# Editing a nanobody against a Neptuniibacter STAS domain protein

The target was a STAS domain-containing protein from an unclassified Neptuniibacter, and the binder was a 113-residue nanobody.

Target sequence: MMDANSVLAMPEELSIANVTEWQQKLGNYLNSVDSVVLDGAQLSRVDTAALQLLTAFCLKAQNLQKSVEWKNPSDSLVKTACQLGLEKTLSLKND

Starting nanobody: EVQLVESGGGVVQPGGSLRLSCVASRIPFSISFIAWYRQTPGNQRDWLATIMLNDFTFYADSVKGRFTVSRDNAKNTVYLQMNSLRPEDTALYYCRDLRDDYWGQGTLVTVSS

Numbering runs sequentially along each chain, with no antibody scheme. Nothing was measured in a lab: every structure and every verdict came from computer prediction.

The nanobody began against a mostly helical surface. Its CDR2 residues Thr50, Met52, Leu53, Phe56 and Phe58 covered target Gln52, Thr55, Ala56 and Leu59, with framework Trp47 alongside. In CDR1, Phe33 rested on target Leu86. In CDR3, Leu98 met target Leu59 and Thr89, Arg99 lay against target Gly85, and Asp101 formed a salt bridge with target Lys88.

A script chose the edits, each time applying them to the running best.

## Step 1: M52L and F56L

Two leucines in CDR2 had a strongly negative predicted effect. Binder Met52 had spanned target Gln52, Thr55 and Ala56, but leucine reached only Gln52. Binder Leu56 lost the phenylalanine's hold on that glutamine. The shorter side chains probably covered too little of the helix.

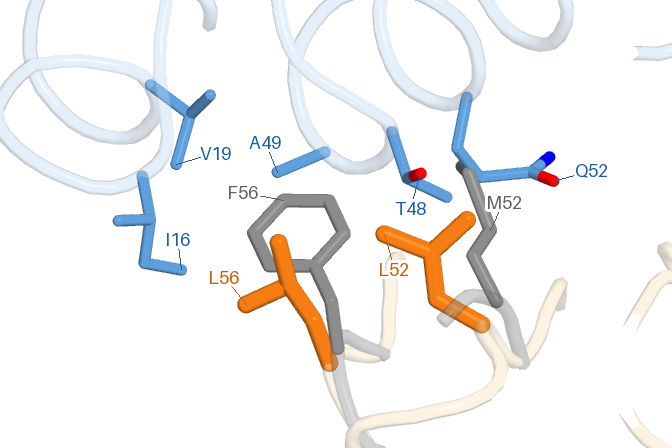
M52L and F56L near target Thr48, Ala49 and Gln52, with the old binder laid onto the new pose, old side chains gray, new ones orange and target residues blue. The close-ups each come from a single predicted structure, whose polar contacts are dashed; the discussion ignores those that don't recur across predictions.

## Step 2: L53K and L98F

The predicted effect of this pair was also sharply negative. In CDR2, Lys53 lost the leucine's packing and backbone hydrogen bond with target Gln52. In CDR3, Phe98 lay against target Thr55, Leu59 and Leu86 but gave up the backbone bond to Thr89. Other contacts weakened too, so the ring may have displaced its neighbors.

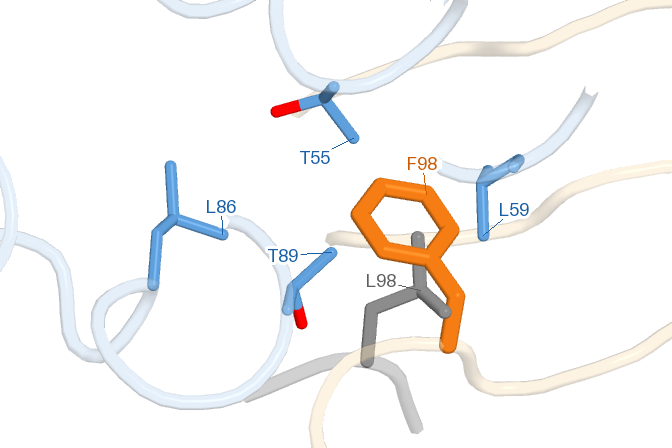
L98F with target Thr55, Leu59, Leu86 and Thr89.

## Step 3: F33H and L98V

These edits had a large negative predicted effect. The original residues had met target Leu86 and Leu59, respectively. The variant could not be placed reliably, leaving no new contacts to explain the loss.

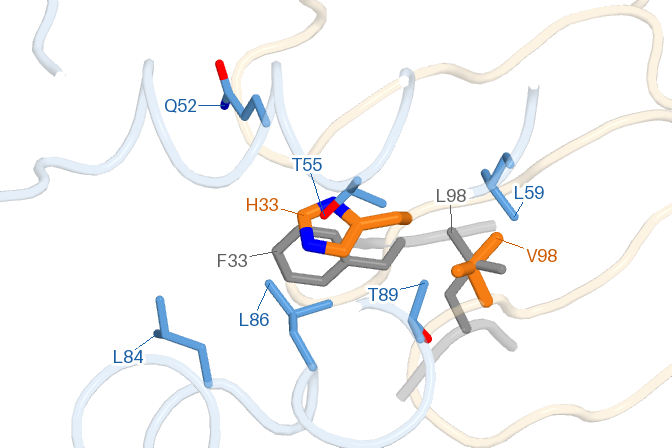
F33H and L98V with target Leu59, Leu84, Leu86 and Thr89.

## Step 4: L53Y, F56S and L98I

For this trio, the predicted effect was strongly negative, and the binding position was uncertain. Binder Leu53 and Phe56 had both leaned on target Gln52. Serine offers little packing surface, and isoleucine branches closer to the backbone than leucine, but no single cause could be separated out.

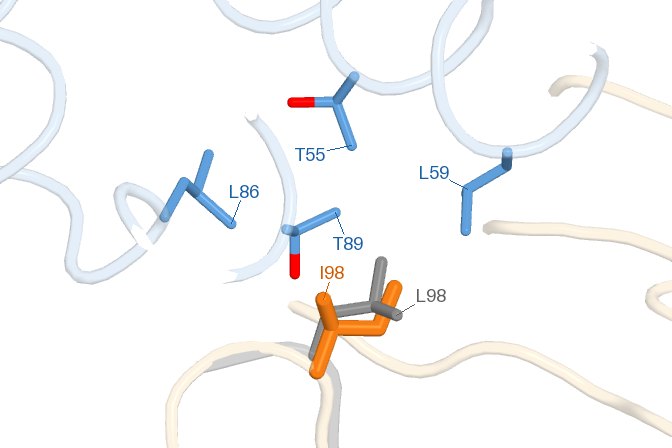
L98I laid onto the earlier pose, near target Thr55, Leu59, Leu86 and Thr89.

## Step 5: F33H and D101S

Together these had a positive predicted effect and became the running best. Binder His33 kept the phenylalanine's contact with target Leu86 and added a hydrogen bond to the backbone of Leu84. Histidine's flat ring carries polar nitrogens, so it can do both jobs. Binder Ser101 gave up the salt bridge to target Lys88.

Nearby, binder Met52 shifted from target Thr55 and Ala56 toward Leu86. Histidine's showing here suggests that L98V was the trouble in step 3.

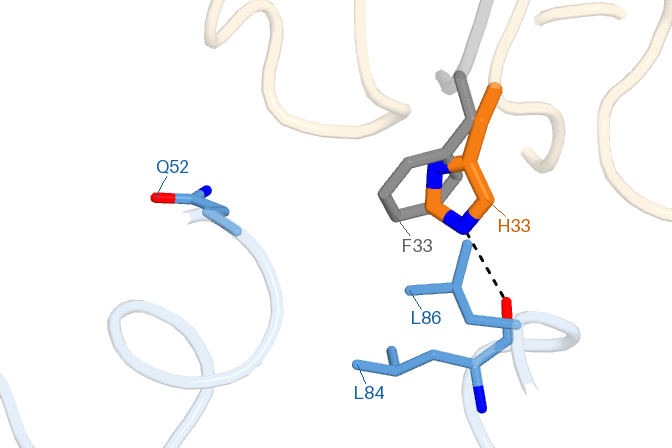
F33H with target Gln52, Leu84 and Leu86.

## Step 6: N54L, F56L and F58S

The predicted effect was heavily negative, with no dependable placement. Binder Asn54 had only grazed the target, whereas Phe56 covered target Gln52 and Phe58 covered Thr55, Ala56 and Leu59. Removing both rings plausibly stripped away too much packing surface.

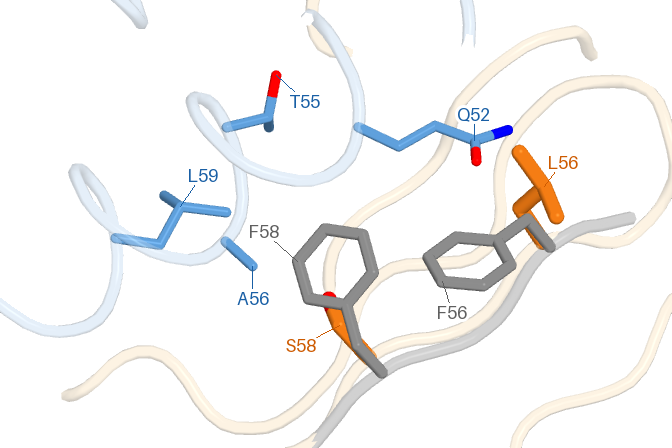
F56L and F58S laid onto the earlier pose, near target Gln52, Thr55, Ala56 and Leu59.

## Step 7: N54F, F56L and L98R

This combination produced a large negative predicted effect, and the nanobody docked differently. Binder Phe54 found a patch including target Leu26, Phe57 and Lys60, while Leu56 moved from target Gln52 to Leu59, Lys60 and Asn63. Binder Arg98 held nothing steadily. The new hydrophobic contacts apparently could not replace the old arrangement.

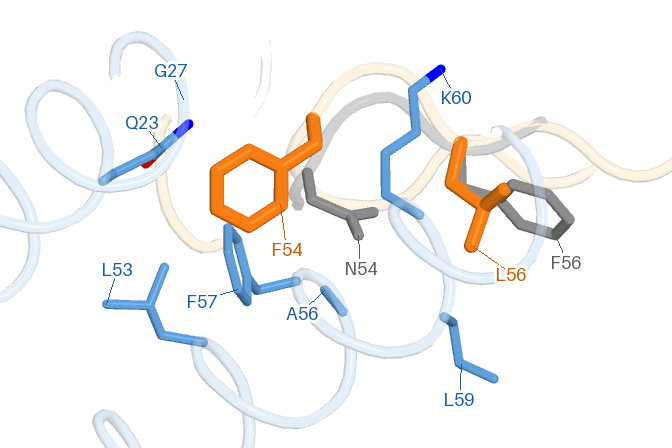
N54F and F56L near target Gln23, Phe57, Leu59 and Lys60, with the old binder laid onto the new pose.

## Step 8: F56W and F58L

Here too the predicted effect was strongly negative, with a changed pose. Binder Trp56 left target Gln52 for the patch that Phe54 had found, and Leu58 slid to target Gln52 and Thr55. A large new ring on this part of CDR2 may favor a competing orientation.

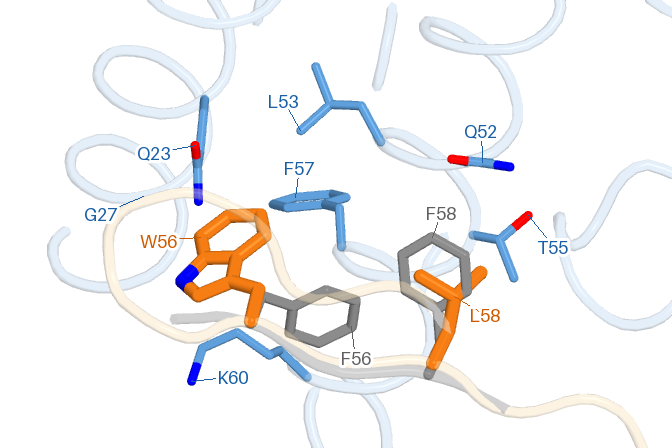
F56W and F58L near target Gln23, Gln52, Thr55 and Phe57, with the old binder laid onto the new pose.

## Step 9: N54Q and F58I

The predicted effect was roughly neutral, and the running best stayed. Binder Gln54 made no lasting contact. Binder Ile58 kept target Thr55 and Ala56 but lost Leu59, while Met52 regained target Thr55. Position 58 seemed able to manage with a nonpolar side chain that lacked a ring.

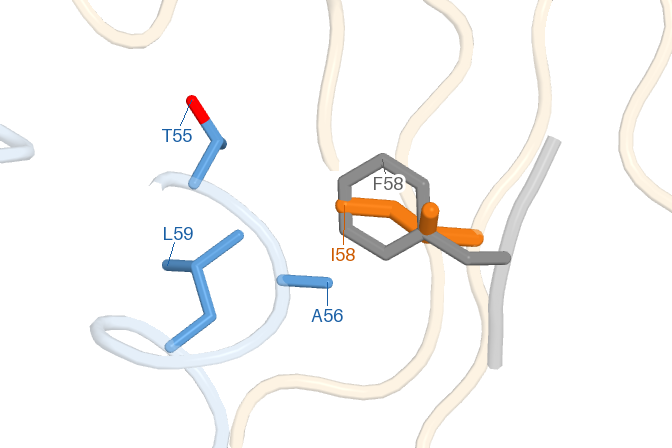
F58I with target Thr55, Ala56 and Leu59.

## Step 10: H33K and F56Y

A large negative predicted effect followed these edits, and the complex could not be modelled with confidence. Binder His33 had engaged target Leu84 and Leu86, and flexible, charged lysine may be a poor substitute there. The tyrosine replaced a similar ring beside target Gln52, though its share was not isolated.

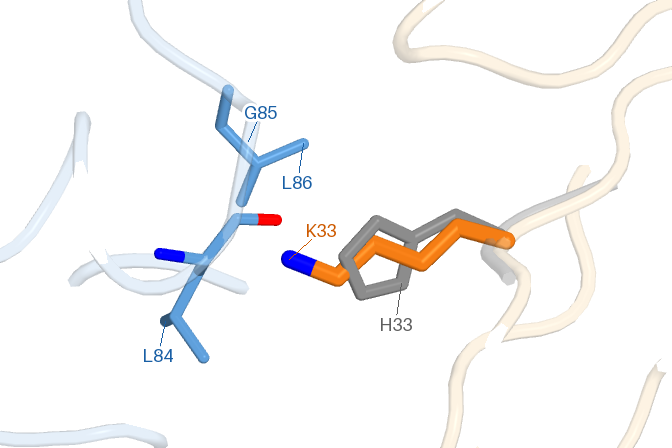
H33K laid onto the earlier pose, near target Leu84, Gly85 and Leu86.

## Step 11: I31S, F58L and S101D

The predicted effect was positive, and all three edits were carried forward. Binder Asp101 restored the salt bridge with target Lys88, and Leu58 held target Thr55 and Ala56, much as isoleucine had. Binder position 31 made no steady contact before or after. Binder Arg99 also gained a hydrogen bond to the backbone of target Leu84. The recovered charge pair is a plausible contributor, although the edits arrived together.

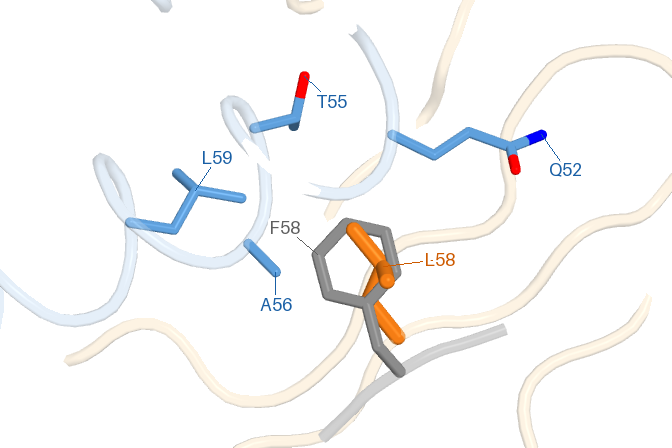
F58L with target Gln52, Thr55, Ala56 and Leu59.

## Step 12: H33Y, R96F and L98Y

Three new aromatic side chains had a sharply negative predicted effect and left the pose unresolved. Binder Arg96 and Leu98 had only brushed the target, but His33 had bonded to the backbone of target Leu84. Crowding or the loss of that bond could have been responsible.

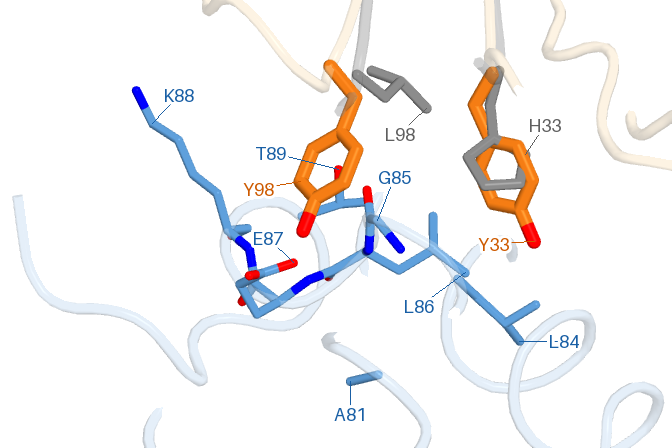
H33Y and L98Y laid onto the earlier pose, near target Leu84, Gly85, Leu86 and Thr89.

## Step 13: L53W and F56Y

This CDR2 pair had a positive predicted effect and became the running best. Binder Leu53 had by then barely reached target Leu84, whereas tryptophan's broad ring lay against both Leu84 and Thr48. Binder Tyr56 kept the contact with target Gln52, which points toward lysine as the problem in step 10.

Binder Arg99 added a hydrogen bond to the backbone of target Gln83. One possible cost was that binder Arg96 now sat near the like charge of target Lys88.

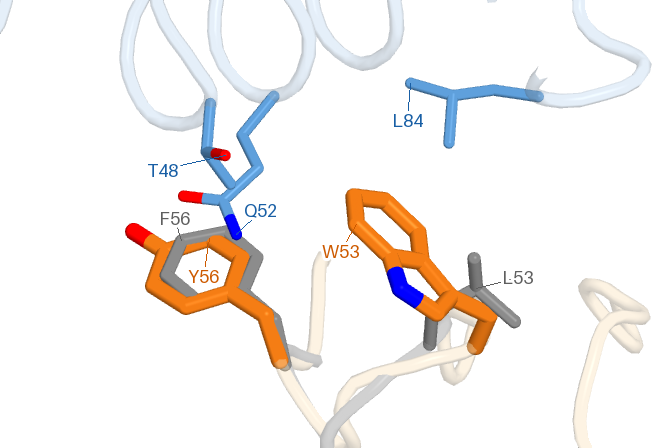
L53W and F56Y with target Thr48, Gln52 and Leu84.

## Step 14: L58S and R99T

The predicted effect was strongly negative, and no trustworthy pose emerged. Binder Leu58 had covered target Thr55 and Ala56, and Arg99 had bonded to the backbone of target Gln83 and Leu84. Small polar replacements probably lacked the reach for either role.

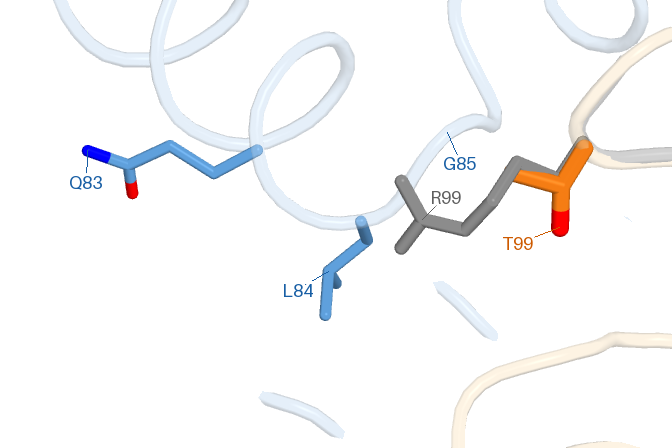
R99T laid onto the earlier pose, near target Gln83, Leu84 and Gly85.

## Step 15: T50S and R99I

These edits gave a negative predicted effect. Binder position 50 only skimmed target Leu59 either way. Binder Ile99 still lay on target Gly85 but lost the hydrogen bonds to Gln83 and Leu84. Arginine's side chain can donate such bonds to backbone carbonyls and isoleucine's cannot, which likely mattered. Binder Met52 also lost target Gln52, although Asn54 gained a bond to it.

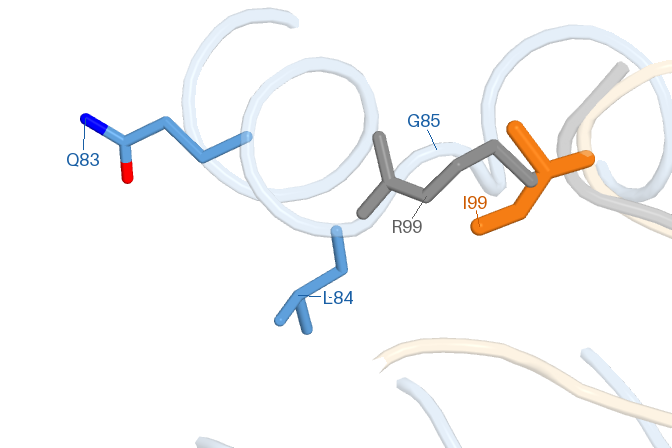
R99I with target Gln83, Leu84 and Gly85.

## Step 16: L98K, R99M and D101M

The predicted effect of these CDR3 edits was steeply negative, with no reliable placement. Methionine could reproduce neither binder Arg99's hydrogen bonds nor Asp101's salt bridge to target Lys88. Binder Lys98 also added positive charge to a loop facing that lysine, perhaps compounding the loss.

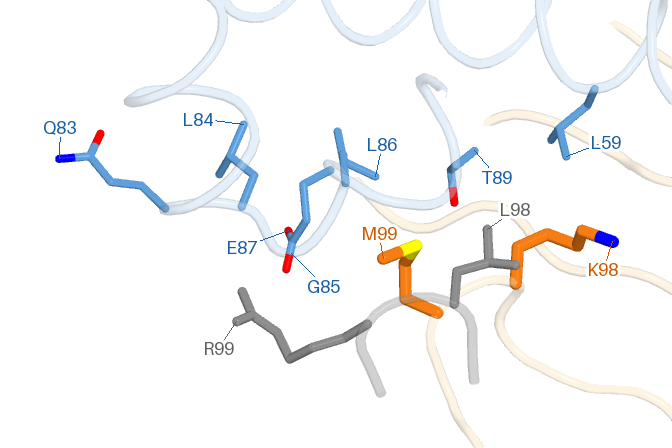
L98K and R99M with target Gln83, Leu84, Gly85 and Thr89.

## Step 17: W53L and L58F

Restoring these two starting residues had a negative predicted effect. Binder Phe58 regained target Leu59, but Leu53 lost target Thr48 and hardly reached Leu84. Binder Arg99's bond to target Gln83 also disappeared. This supported a role for tryptophan in step 13, without isolating it.

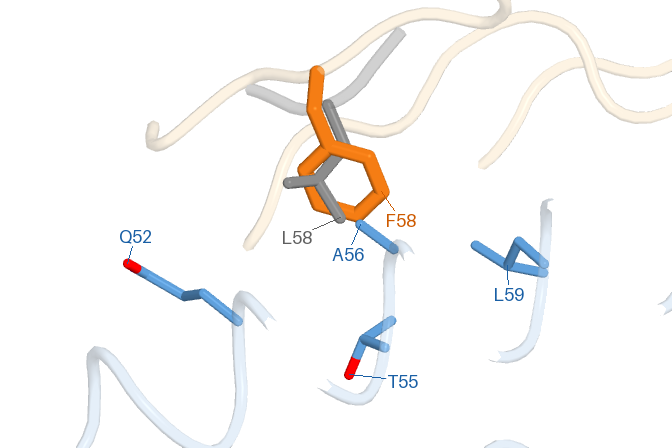
L58F with target Gln52, Thr55, Ala56 and Leu59.

## Step 18: Y56K and L58T

The predicted effect was strongly negative, and the nanobody's position was uncertain. Binder Tyr56 and Leu58 had covered target Gln52, Thr55 and Ala56. A charged chain and a small polar one probably suited that stretch of helix poorly.

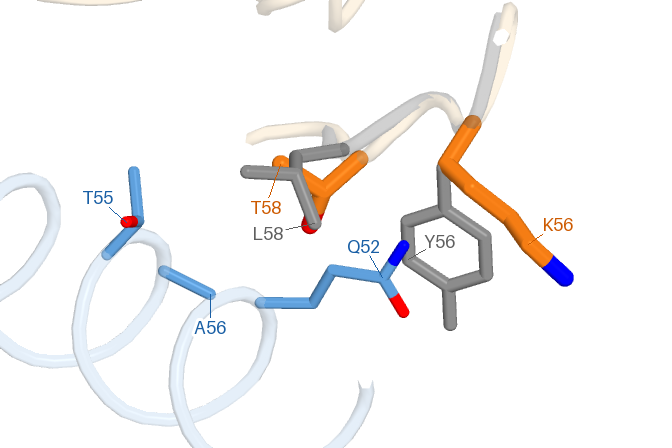
Y56K and L58T laid onto the earlier pose, near target Gln52, Thr55 and Ala56.

## The best design

The design from step 13 was the overall best, with a confidently predicted interface and a large positive predicted effect relative to the start. It carried I31S, F33H, L53W, F56Y and F58L.

Final nanobody: EVQLVESGGGVVQPGGSLRLSCVASRIPFSSSHIAWYRQTPGNQRDWLATIMWNDYTLYADSVKGRFTVSRDNAKNTVYLQMNSLRPEDTALYYCRDLRDDYWGQGTLVTVSS

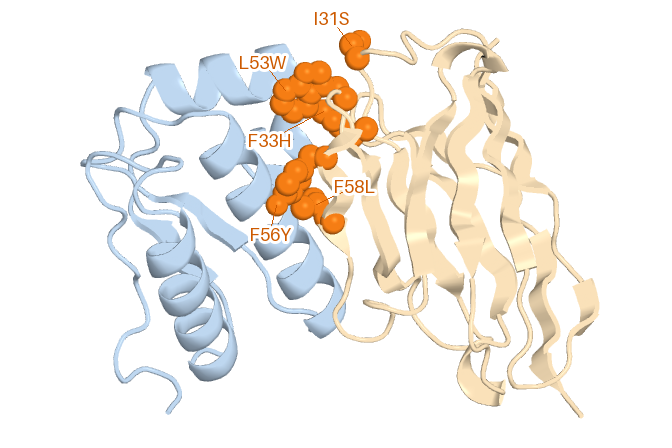
The whole final complex, with the target pale blue, the binder pale orange and side chains that differ from the start as orange spheres.

## What this target wants

Because edits came in groups, these preferences are inferences. Along target Thr48 to Ala56, the predictions favor broad packing from CDR2: methionine at binder position 52, tryptophan at 53, tyrosine or phenylalanine at 56, and a sizable nonpolar residue such as leucine at 58.

Around target Gln83 to Lys88, they favor polar partners. Binder His33 and Arg99 bonded to the target backbone, and Asp101 paired with Lys88, though serine was tolerated at 101. The framework contributed too, with binder Tyr37, Gln44 and Trp47 hydrogen-bonding around target Gln62 and Asn63.

The predictions disfavor small polar residues at binder positions 56 and 58, lysine at 33, 53 or 56, and the loss of Arg99. Phenylalanine at 54 and tryptophan at 56 each accompanied a different, poorer pose. Binder Leu98 is best left alone: despite its light contact in later designs, every variant that replaced it was predicted to do far worse.